# A nanobody against an archaeal iron-molybdenum cofactor biosynthesis domain

## The starting interface

The starting design was a 117-residue nanobody modelled against a dinitrogenase iron-molybdenum cofactor biosynthesis domain-containing protein from the TACK group of archaea. The target sequence may represent only one domain of that protein. All structures and effects on binding described here were computed, and none was measured.

Target sequence: MGVTVRVAIPTKVPGGLRGEVDEVFSRAPVFTIVDMNDDEPGKVTIIENAAASFSHGAGPVSVKILSDNHVELLLAPEIGVGTSTLLEELGIRYVKVEEGAKVSKLLRELK

Starting nanobody: QVQLQESGGGLVQAGGSLRLSCKASGITVSTSSMTWYRQAPGKERELVALIFATGLTITVDSVKGRFTISRDNVQNTVYLEMNNLKPEDTAVYYCNAKRYGSTELYWGQGTQVTVSS

Backbone model:
Amino acid sequence: MGVTVRVAIPTKVPGGLRGEVDEVFSRAPVFTIVDMNDDEPGKVTIIENAAASFSHGAGPVSVKILSDNHVELLLAPEIGVGTSTLLEELGIRYVKVEEGAKVSKLLRELK
Amino acid sequence: QVQLQESGGGLVQAGGSLRLSCKASGITVSTSSMTWYRQAPGKERELVALIFATGLTITVDSVKGRFTISRDNVQNTVYLEMNNLKPEDTAVYYCNAKRYGSTELYWGQGTQVTVSS
């Protein structure tokens, strides 16, 4: 099959295409991971964010989770400089989106 | 050796237009994720627009409707068409490339865009 773009969105439970963007990237209960085939959502995977309950270090662990899952694009609310630096170092693109936005709506705005 | 050469920046009055170019060598734009970033003085570098190898594009809200990313696969060049420019668009604009499936990023030297009021 063709090349896809793997997009991650920190989401409130239960996640998925009907889910909503969580308030904080590193504290989200799950990541909704969507393989975009052209402009259409393909495979959707929901993974638990093990870092969500950490007292500190949640940012780096969350970024590592995305990297280990071969994420190319993160759609999330405002993140800190340290987190954005790590994403850049790992080749993960980041685009800011608003908390509470519906995942399916965000994905339709990709062209 | 990967090289990215930006051009097309300059001084323009508000409401004006510019087209930035990023000519790539050592990396193929049609199989890469190509991104325009900008950095204004005293601010952090921010993503402006990107085009994936699939042709899927993203433009951030602050420039949506005004900026368009595109590419010419024959010339191995990525463009940023900037219309209705505003003083807040003043920044150094950087081209960035990542091969599909890779984590390594390549950066251009940047081109200055200055929008006067």

Residues are numbered sequentially along each chain, without an antibody numbering scheme. The nanobody surrounded Arg93, on a target strand, with hydrogen bonds from Ser33 and Thr35 in CDR1 and Asn96 in CDR3, while its Leu50 lay against the same arginine. In CDR2, Phe52, Leu56 and Ile58 covered a hydrophobic patch made of target Val5, Met36, Leu73, Val95 and Leu110.

CDR3 reached target Val3 and Glu72 through Tyr100, and the stretch from Glu88 to Gly91 through Lys98, Thr103 and Leu105. Framework Arg45 added a salt bridge to target Glu88. Each variant was built on the running best and compared with it.

## CDR2 and the neighbouring CDR1

The predicted grip of the p.Ile58Pro variant on the target neither tightened nor loosened. Binder Ile58 had rested on target Leu73, Val95 and Leu110, whereas the proline met target Pro60 in a different binding pose. The tie therefore compared two ways of docking and did not show that proline could fill the original site. The starting design was retained.

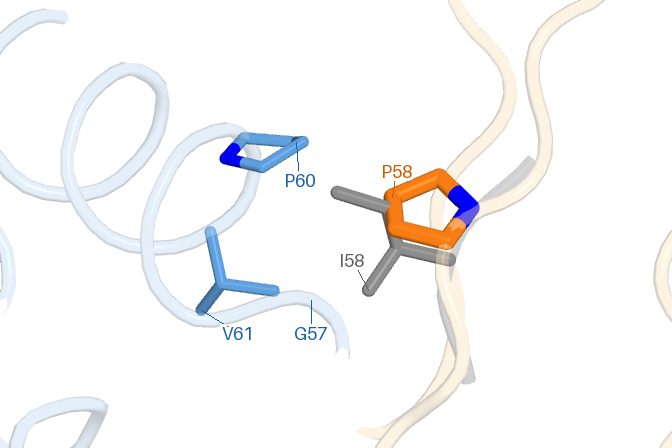
The p.Ile58Pro site near target Gly57, Pro60 and Val61, with the old binder laid onto the new pose; in close-ups the old side chain is gray, the new one orange and the target's residues blue. Throughout, dashed lines are the polar contacts of just the one model drawn; the description keeps to bonds found in a majority of the models.

The replacement p.Thr35Lys left the nanobody a much weaker predicted binder. Thr35 had formed a hydrogen bond with target Arg93, and with lysine there the complex could not be modelled reliably. A long, positive side chain probably both crowded and repelled the arginine. Threonine stayed.

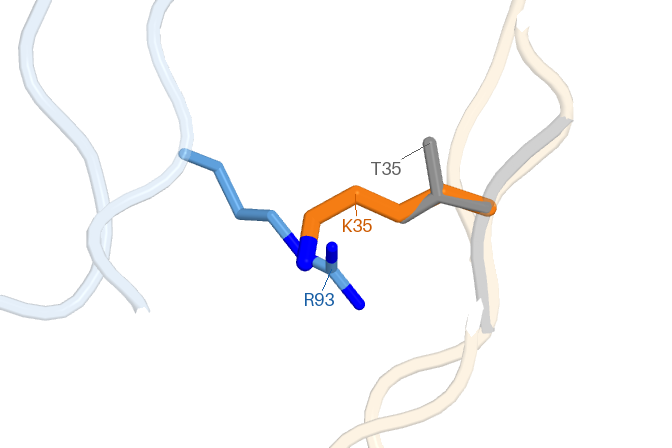
The p.Thr35Lys site and target Arg93, with the variant laid onto the earlier design's pose.

The p.Gly55Arg + p.Leu56Met variant was expected to bind far more avidly than the running best, and it took that design's place. Gly55 had only grazed target Lys111, and Arg55 found no consistent partner. Leu56 had touched target Val5, Met36, Asp39, Leu110 and Lys111, of which Met56 kept Val5 and Met36. Elsewhere, binder Thr57 lost its backbone hydrogen bond to target Lys111, and framework Lys64 gained a bond to the backbone of target Glu109.

These contacts did not readily explain so large a gain. Added positive charge near the target's Asp38 and Asp39 may have helped, but this comparison could not separate the two replacements.

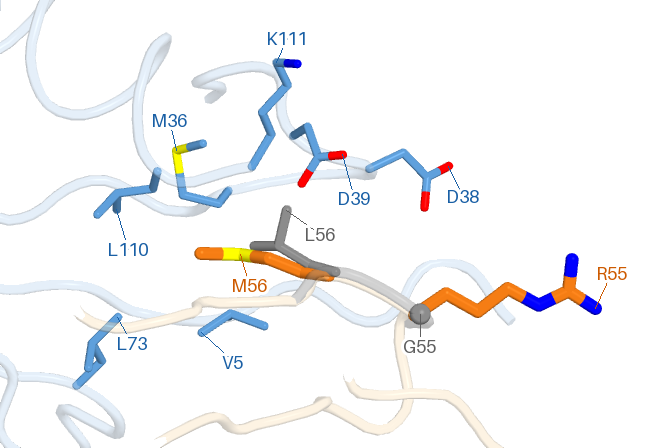
The p.Gly55Arg + p.Leu56Met sites with target Val5, Met36, Asp38, Asp39, Leu73, Leu110 and Lys111.

## CDR3 and the aromatic residue of CDR2

Set against the running best, p.Leu105Lys was far worse in predicted binding and was discarded. Binder Leu105 had lain against target Glu88 and Gly91, and the lysine variant gave no dependable pose. Although a nearby glutamate might seem to invite a positive charge, the leucine was probably supplying nonpolar packing, and target Arg93 was also close.

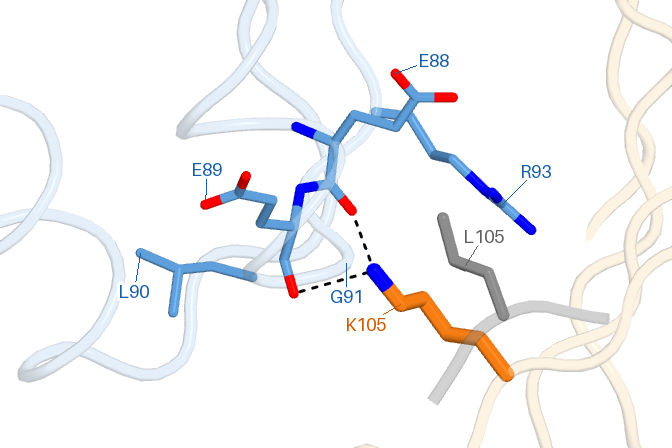
The p.Leu105Lys site with target Glu88, Glu89, Leu90, Gly91 and Arg93.

For p.Phe52Tyr, computed binding was weakened relative to the running best, so phenylalanine remained. Both rings sat on target Val5 and Leu73, but the surrounding contacts shifted. Binder Met56 reached target Leu110 and Thr57 bonded to Lys111, while binder Thr54 left target Thr4 and Val5 and Lys64 lost its bond to Glu109. The added hydroxyl may have fitted poorly in this nonpolar site and displaced the loop.

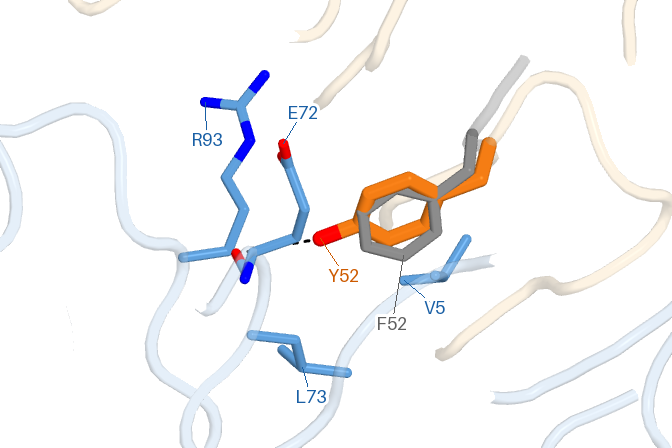
The p.Phe52Tyr site with target Val5, Glu72, Leu73 and Arg93.

The modelled grip of the p.Lys98Asp + p.Leu105Asp variant loosened greatly, and neither replacement was kept. Binder Lys98 had touched target Gly91, and Leu105 had touched Glu88 and Gly91. With the aspartates, no pose could be trusted. Two new negative charges near target Glu72 and Glu88 were plausibly repelled, although the loss could not be assigned to either one.

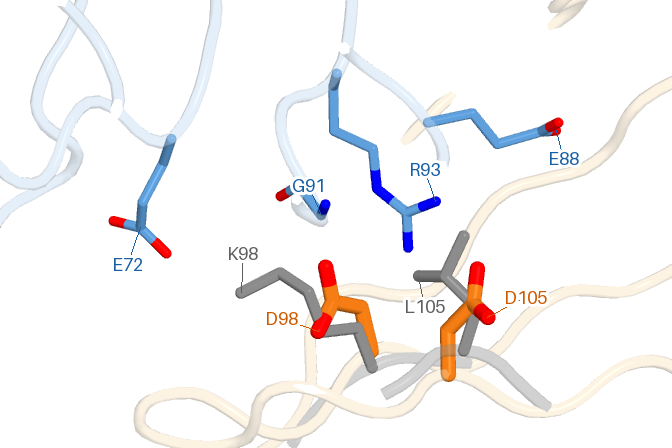
The p.Lys98Asp + p.Leu105Asp sites with target Glu72, Glu88, Gly91 and Arg93, the variant laid onto the earlier design's pose.

The replacement p.Phe52Leu made the nanobody a far weaker binder in the prediction and was dropped. Leucine still reached target Val5 but no longer Leu73. A new salt bridge from binder Arg55 to target Asp38, and new contacts from Tyr100 to target Thr4 and Val5, did not compensate. Together with the tyrosine result, this suggested that the site needed both the reach of a ring and a wholly nonpolar side chain.

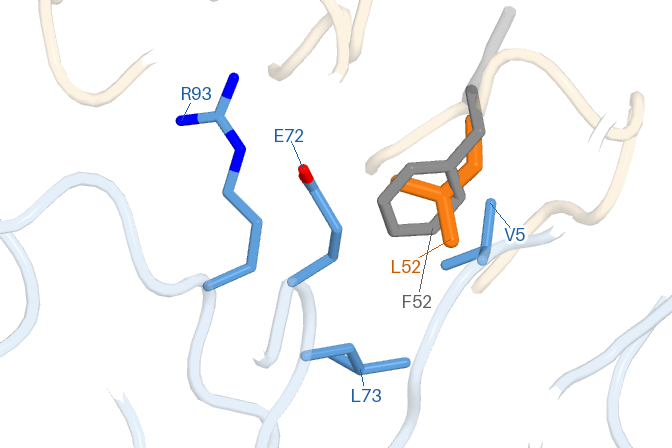
The p.Phe52Leu site with target Val5, Glu72, Leu73 and Arg93.

## Around target Arg93

The p.Asn96Arg variant was predicted to bind much less avidly than the running best, which stayed in place. Binder Asn96 had made a hydrogen bond with target Arg93, and the variant yielded no reliable complex. As at position 35, the likely cause was a bulky positive group placed against the target's own positive charge.

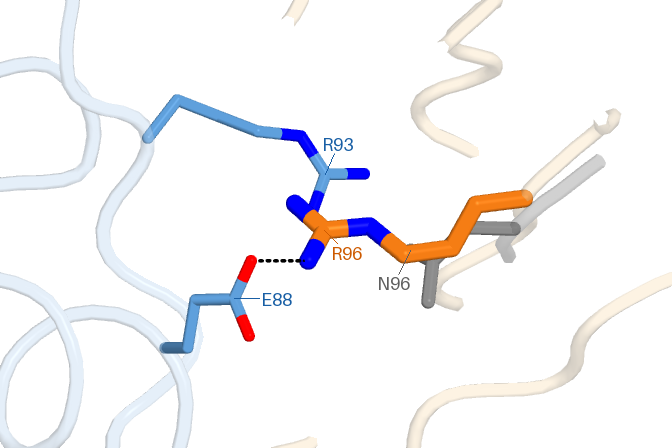
The p.Asn96Arg site with target Glu88 and Arg93.

Compared with the running best, p.Ser33Asp + p.Asn96Asp came out worse in computed binding and was not adopted. Binder Asp96 turned the hydrogen bond to target Arg93 into a salt bridge. Asp33, however, scarcely touched the arginine, which Ser33 had held through both its side chain and its backbone.

Binder Tyr100 also left target Val3 and Glu72, while Arg55 gained a salt bridge to target Asp38 and Thr59 a backbone bond to Leu110. Complementary charge apparently did not make up for the lost geometry, though neither aspartate was tested alone.

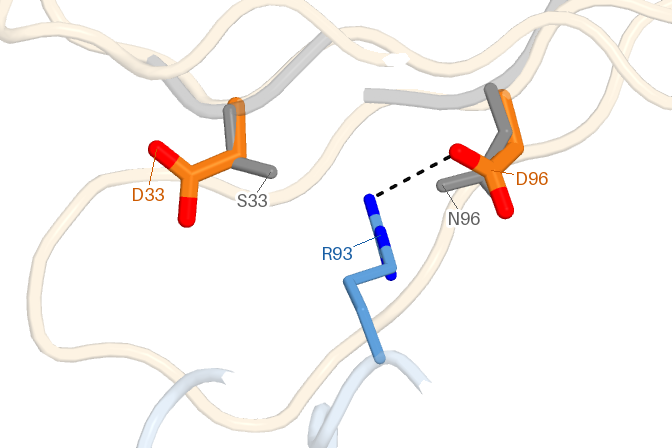
The p.Ser33Asp + p.Asn96Asp sites with target Arg93.

For p.Ser33Ala, the prediction was greatly weakened binding, and serine was retained. Alanine lacks only the hydroxyl of serine, yet both hydrogen bonds to target Arg93 disappeared, leaving a marginal contact. Since aspartate had also failed to keep these bonds, a small hydroxyl-bearing side chain seemed to be what held the arginine against CDR1.

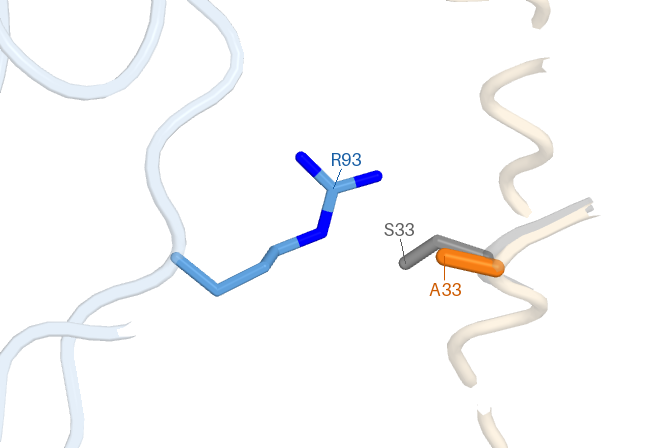
The p.Ser33Ala site with target Arg93.

## CDR3 beside target Glu72

The predicted grip of the p.Tyr100Phe variant loosened, and it was set aside. Binder Tyr100 had contacted target Val3 and Glu72, whereas phenylalanine kept only Val3. The salt bridge from binder Arg55 to target Asp38 appeared again without rescuing the variant. The ring seemed to need a polar group facing the glutamate.

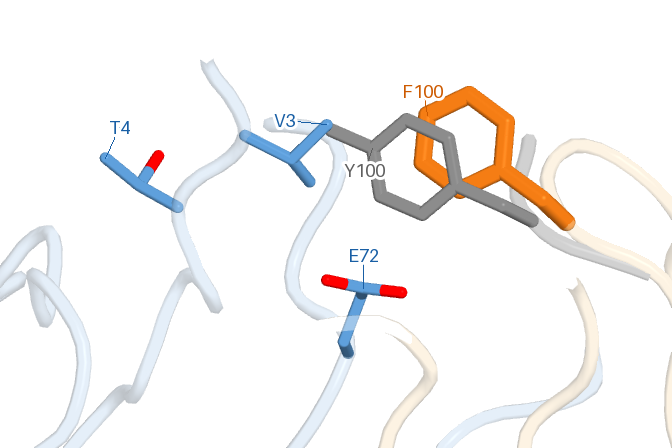
The p.Tyr100Phe site with target Val3, Thr4 and Glu72.

The replacement p.Tyr100His left the nanobody a stronger predicted binder and was carried into the running best. Histidine preserved the packing on target Val3 and formed a hydrogen bond with Glu72, which tyrosine had merely rested against. Its shorter ring probably placed a hydrogen-bond donor at a better distance from the carboxylate. The order of histidine, then tyrosine, then phenylalanine followed how well each engaged that residue.

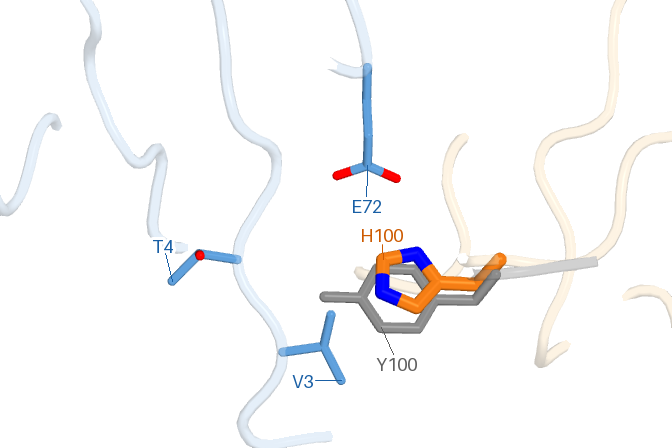
The p.Tyr100His site with target Val3, Thr4 and Glu72.

## The flanks formed by CDR2 and CDR3

The p.Met56Leu variant, which restored the starting residue, was expected to bind about as well as the running best, so methionine stayed. Both side chains touched target Val5, with methionine also reaching Met36 and leucine reaching Leu110. Either hydrophobic residue seemed adequate. This pointed to Arg55 as the likelier source of the earlier paired gain, although the comparison was now made with His100 present.

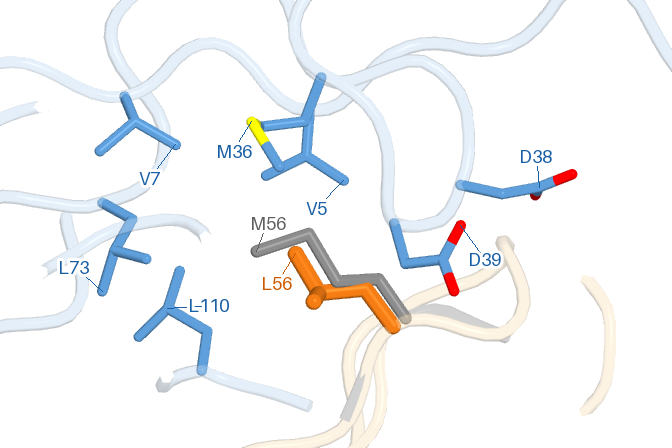
The p.Met56Leu site with target Val5, Val7, Met36, Asp38, Asp39, Leu73 and Leu110.

Measured against the running best only by prediction, p.Leu105Phe was roughly equivalent and was not taken forward. Binder Leu105 touched target Glu88 in this background, and phenylalanine extended to Gly91 and Arg93 as well. The position evidently had room for a larger nonpolar group, but the wider contact brought no clear benefit.

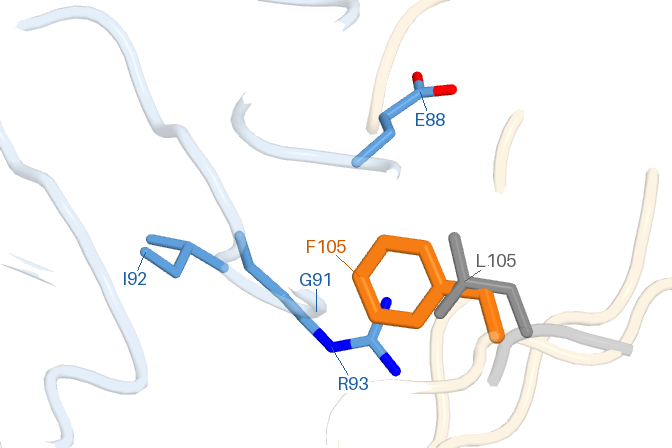
The p.Leu105Phe site with target Glu88, Gly91, Ile92 and Arg93.

With p.Leu105Gln, computed binding was weakened relative to the running best, and leucine remained. Glutamine exchanged the packing on target Glu88 for hydrogen bonds to that residue's backbone and to Arg93. Binder Ser33 lost both of its bonds to Arg93 and Lys64 lost its bond to target Glu109, while Leu47 gained contact with target Arg93 and Met56 with Leu110.

Glutamine may have drawn the arginine away from its established partner. Across all the variants at position 105, nonpolar side chains fared better than polar or charged ones.

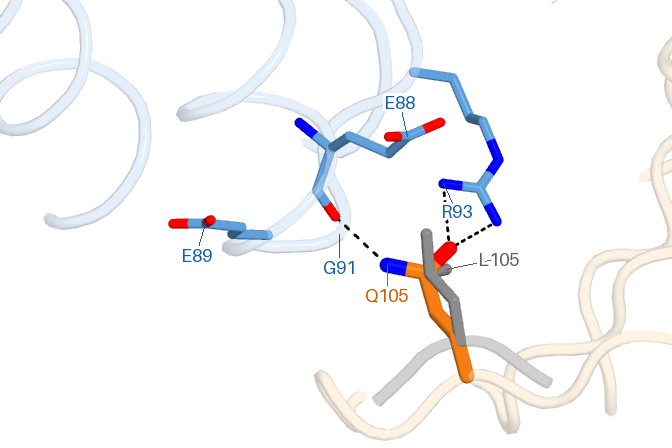
The p.Leu105Gln site with target Glu88, Glu89, Gly91 and Arg93.

The modelled grip of the p.Thr57Arg variant tightened, and it became the running best. Like threonine before it, Arg57 only brushed target Leu110 and Lys111, so its own contacts did not explain the gain. Its neighbours Arg55 and Met56, however, now packed against target Asp38. The effect may have been indirect, through a shift of the loop or added positive charge near an acidic surface.

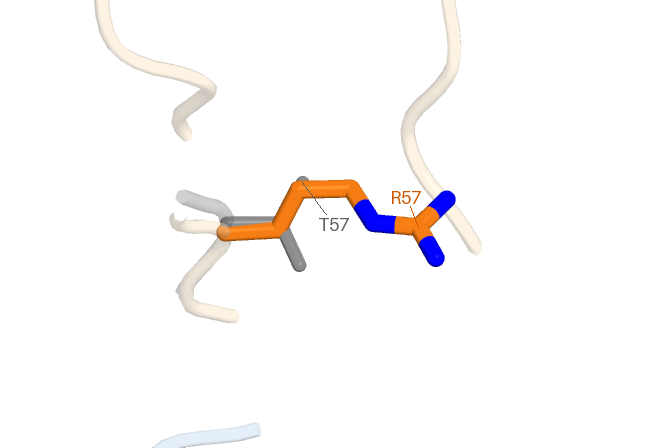
The p.Thr57Arg site, with no target residue close enough to be drawn.

## What the target favours

The best design overall carried p.Gly55Arg + p.Leu56Met + p.Thr57Arg + p.Tyr100His and was predicted to bind far better than the starting nanobody.

Final nanobody: QVQLQESGGGLVQAGGSLRLSCKASGITVSTSSMTWYRQAPGKERELVALIFATRMRITVDSVKGRFTISRDNVQNTVYLEMNNLKPEDTAVYYCNAKRHGSTELYWGQGTQVTVSS

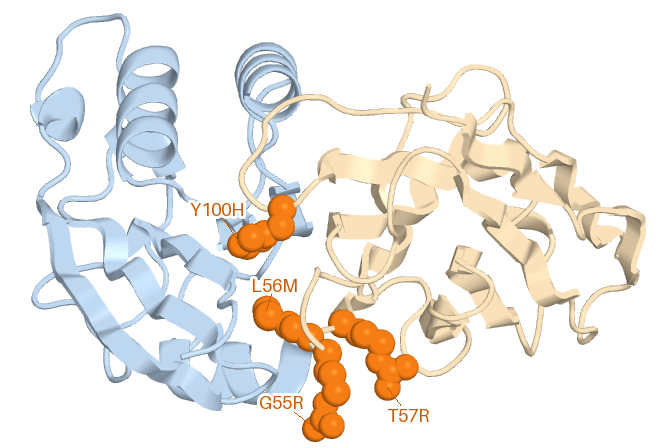
The whole final complex, with the target pale blue, the binder pale orange and the side chains that differ from the start as orange spheres.

Its interface was modelled with confidence. Binder Arg55 engaged target Asp38 through a salt bridge, packing and a backbone hydrogen bond, and binder Lys98 formed a salt bridge with target Glu72.

The predictions favoured surrounding target Arg93 with small, neutral hydrogen-bonding residues, namely binder Ser33, Thr35 and Asn96. On the hydrophobic patch they favoured phenylalanine at binder position 52 and accepted methionine or leucine at 56, with Ile58 completing the cover. Position 100 did best with histidine, which could both pack on target Val3 and bond to Glu72, and position 105 suited leucine or phenylalanine. Arginines at 55 and 57 were favoured as well, though their role was less certain.

The changes to avoid, by the same predictions, were placing long positive side chains against target Arg93, removing the Ser33 hydroxyl, shrinking Phe52 or making it polar, and putting polar or charged residues at position 105. Paired aspartates also fared poorly, whether at 33 and 96 or at 98 and 105. New salt bridges and hydrogen bonds did not improve predicted binding when they came at the expense of the Ser33 bonds to target Arg93 or the packing of Phe52.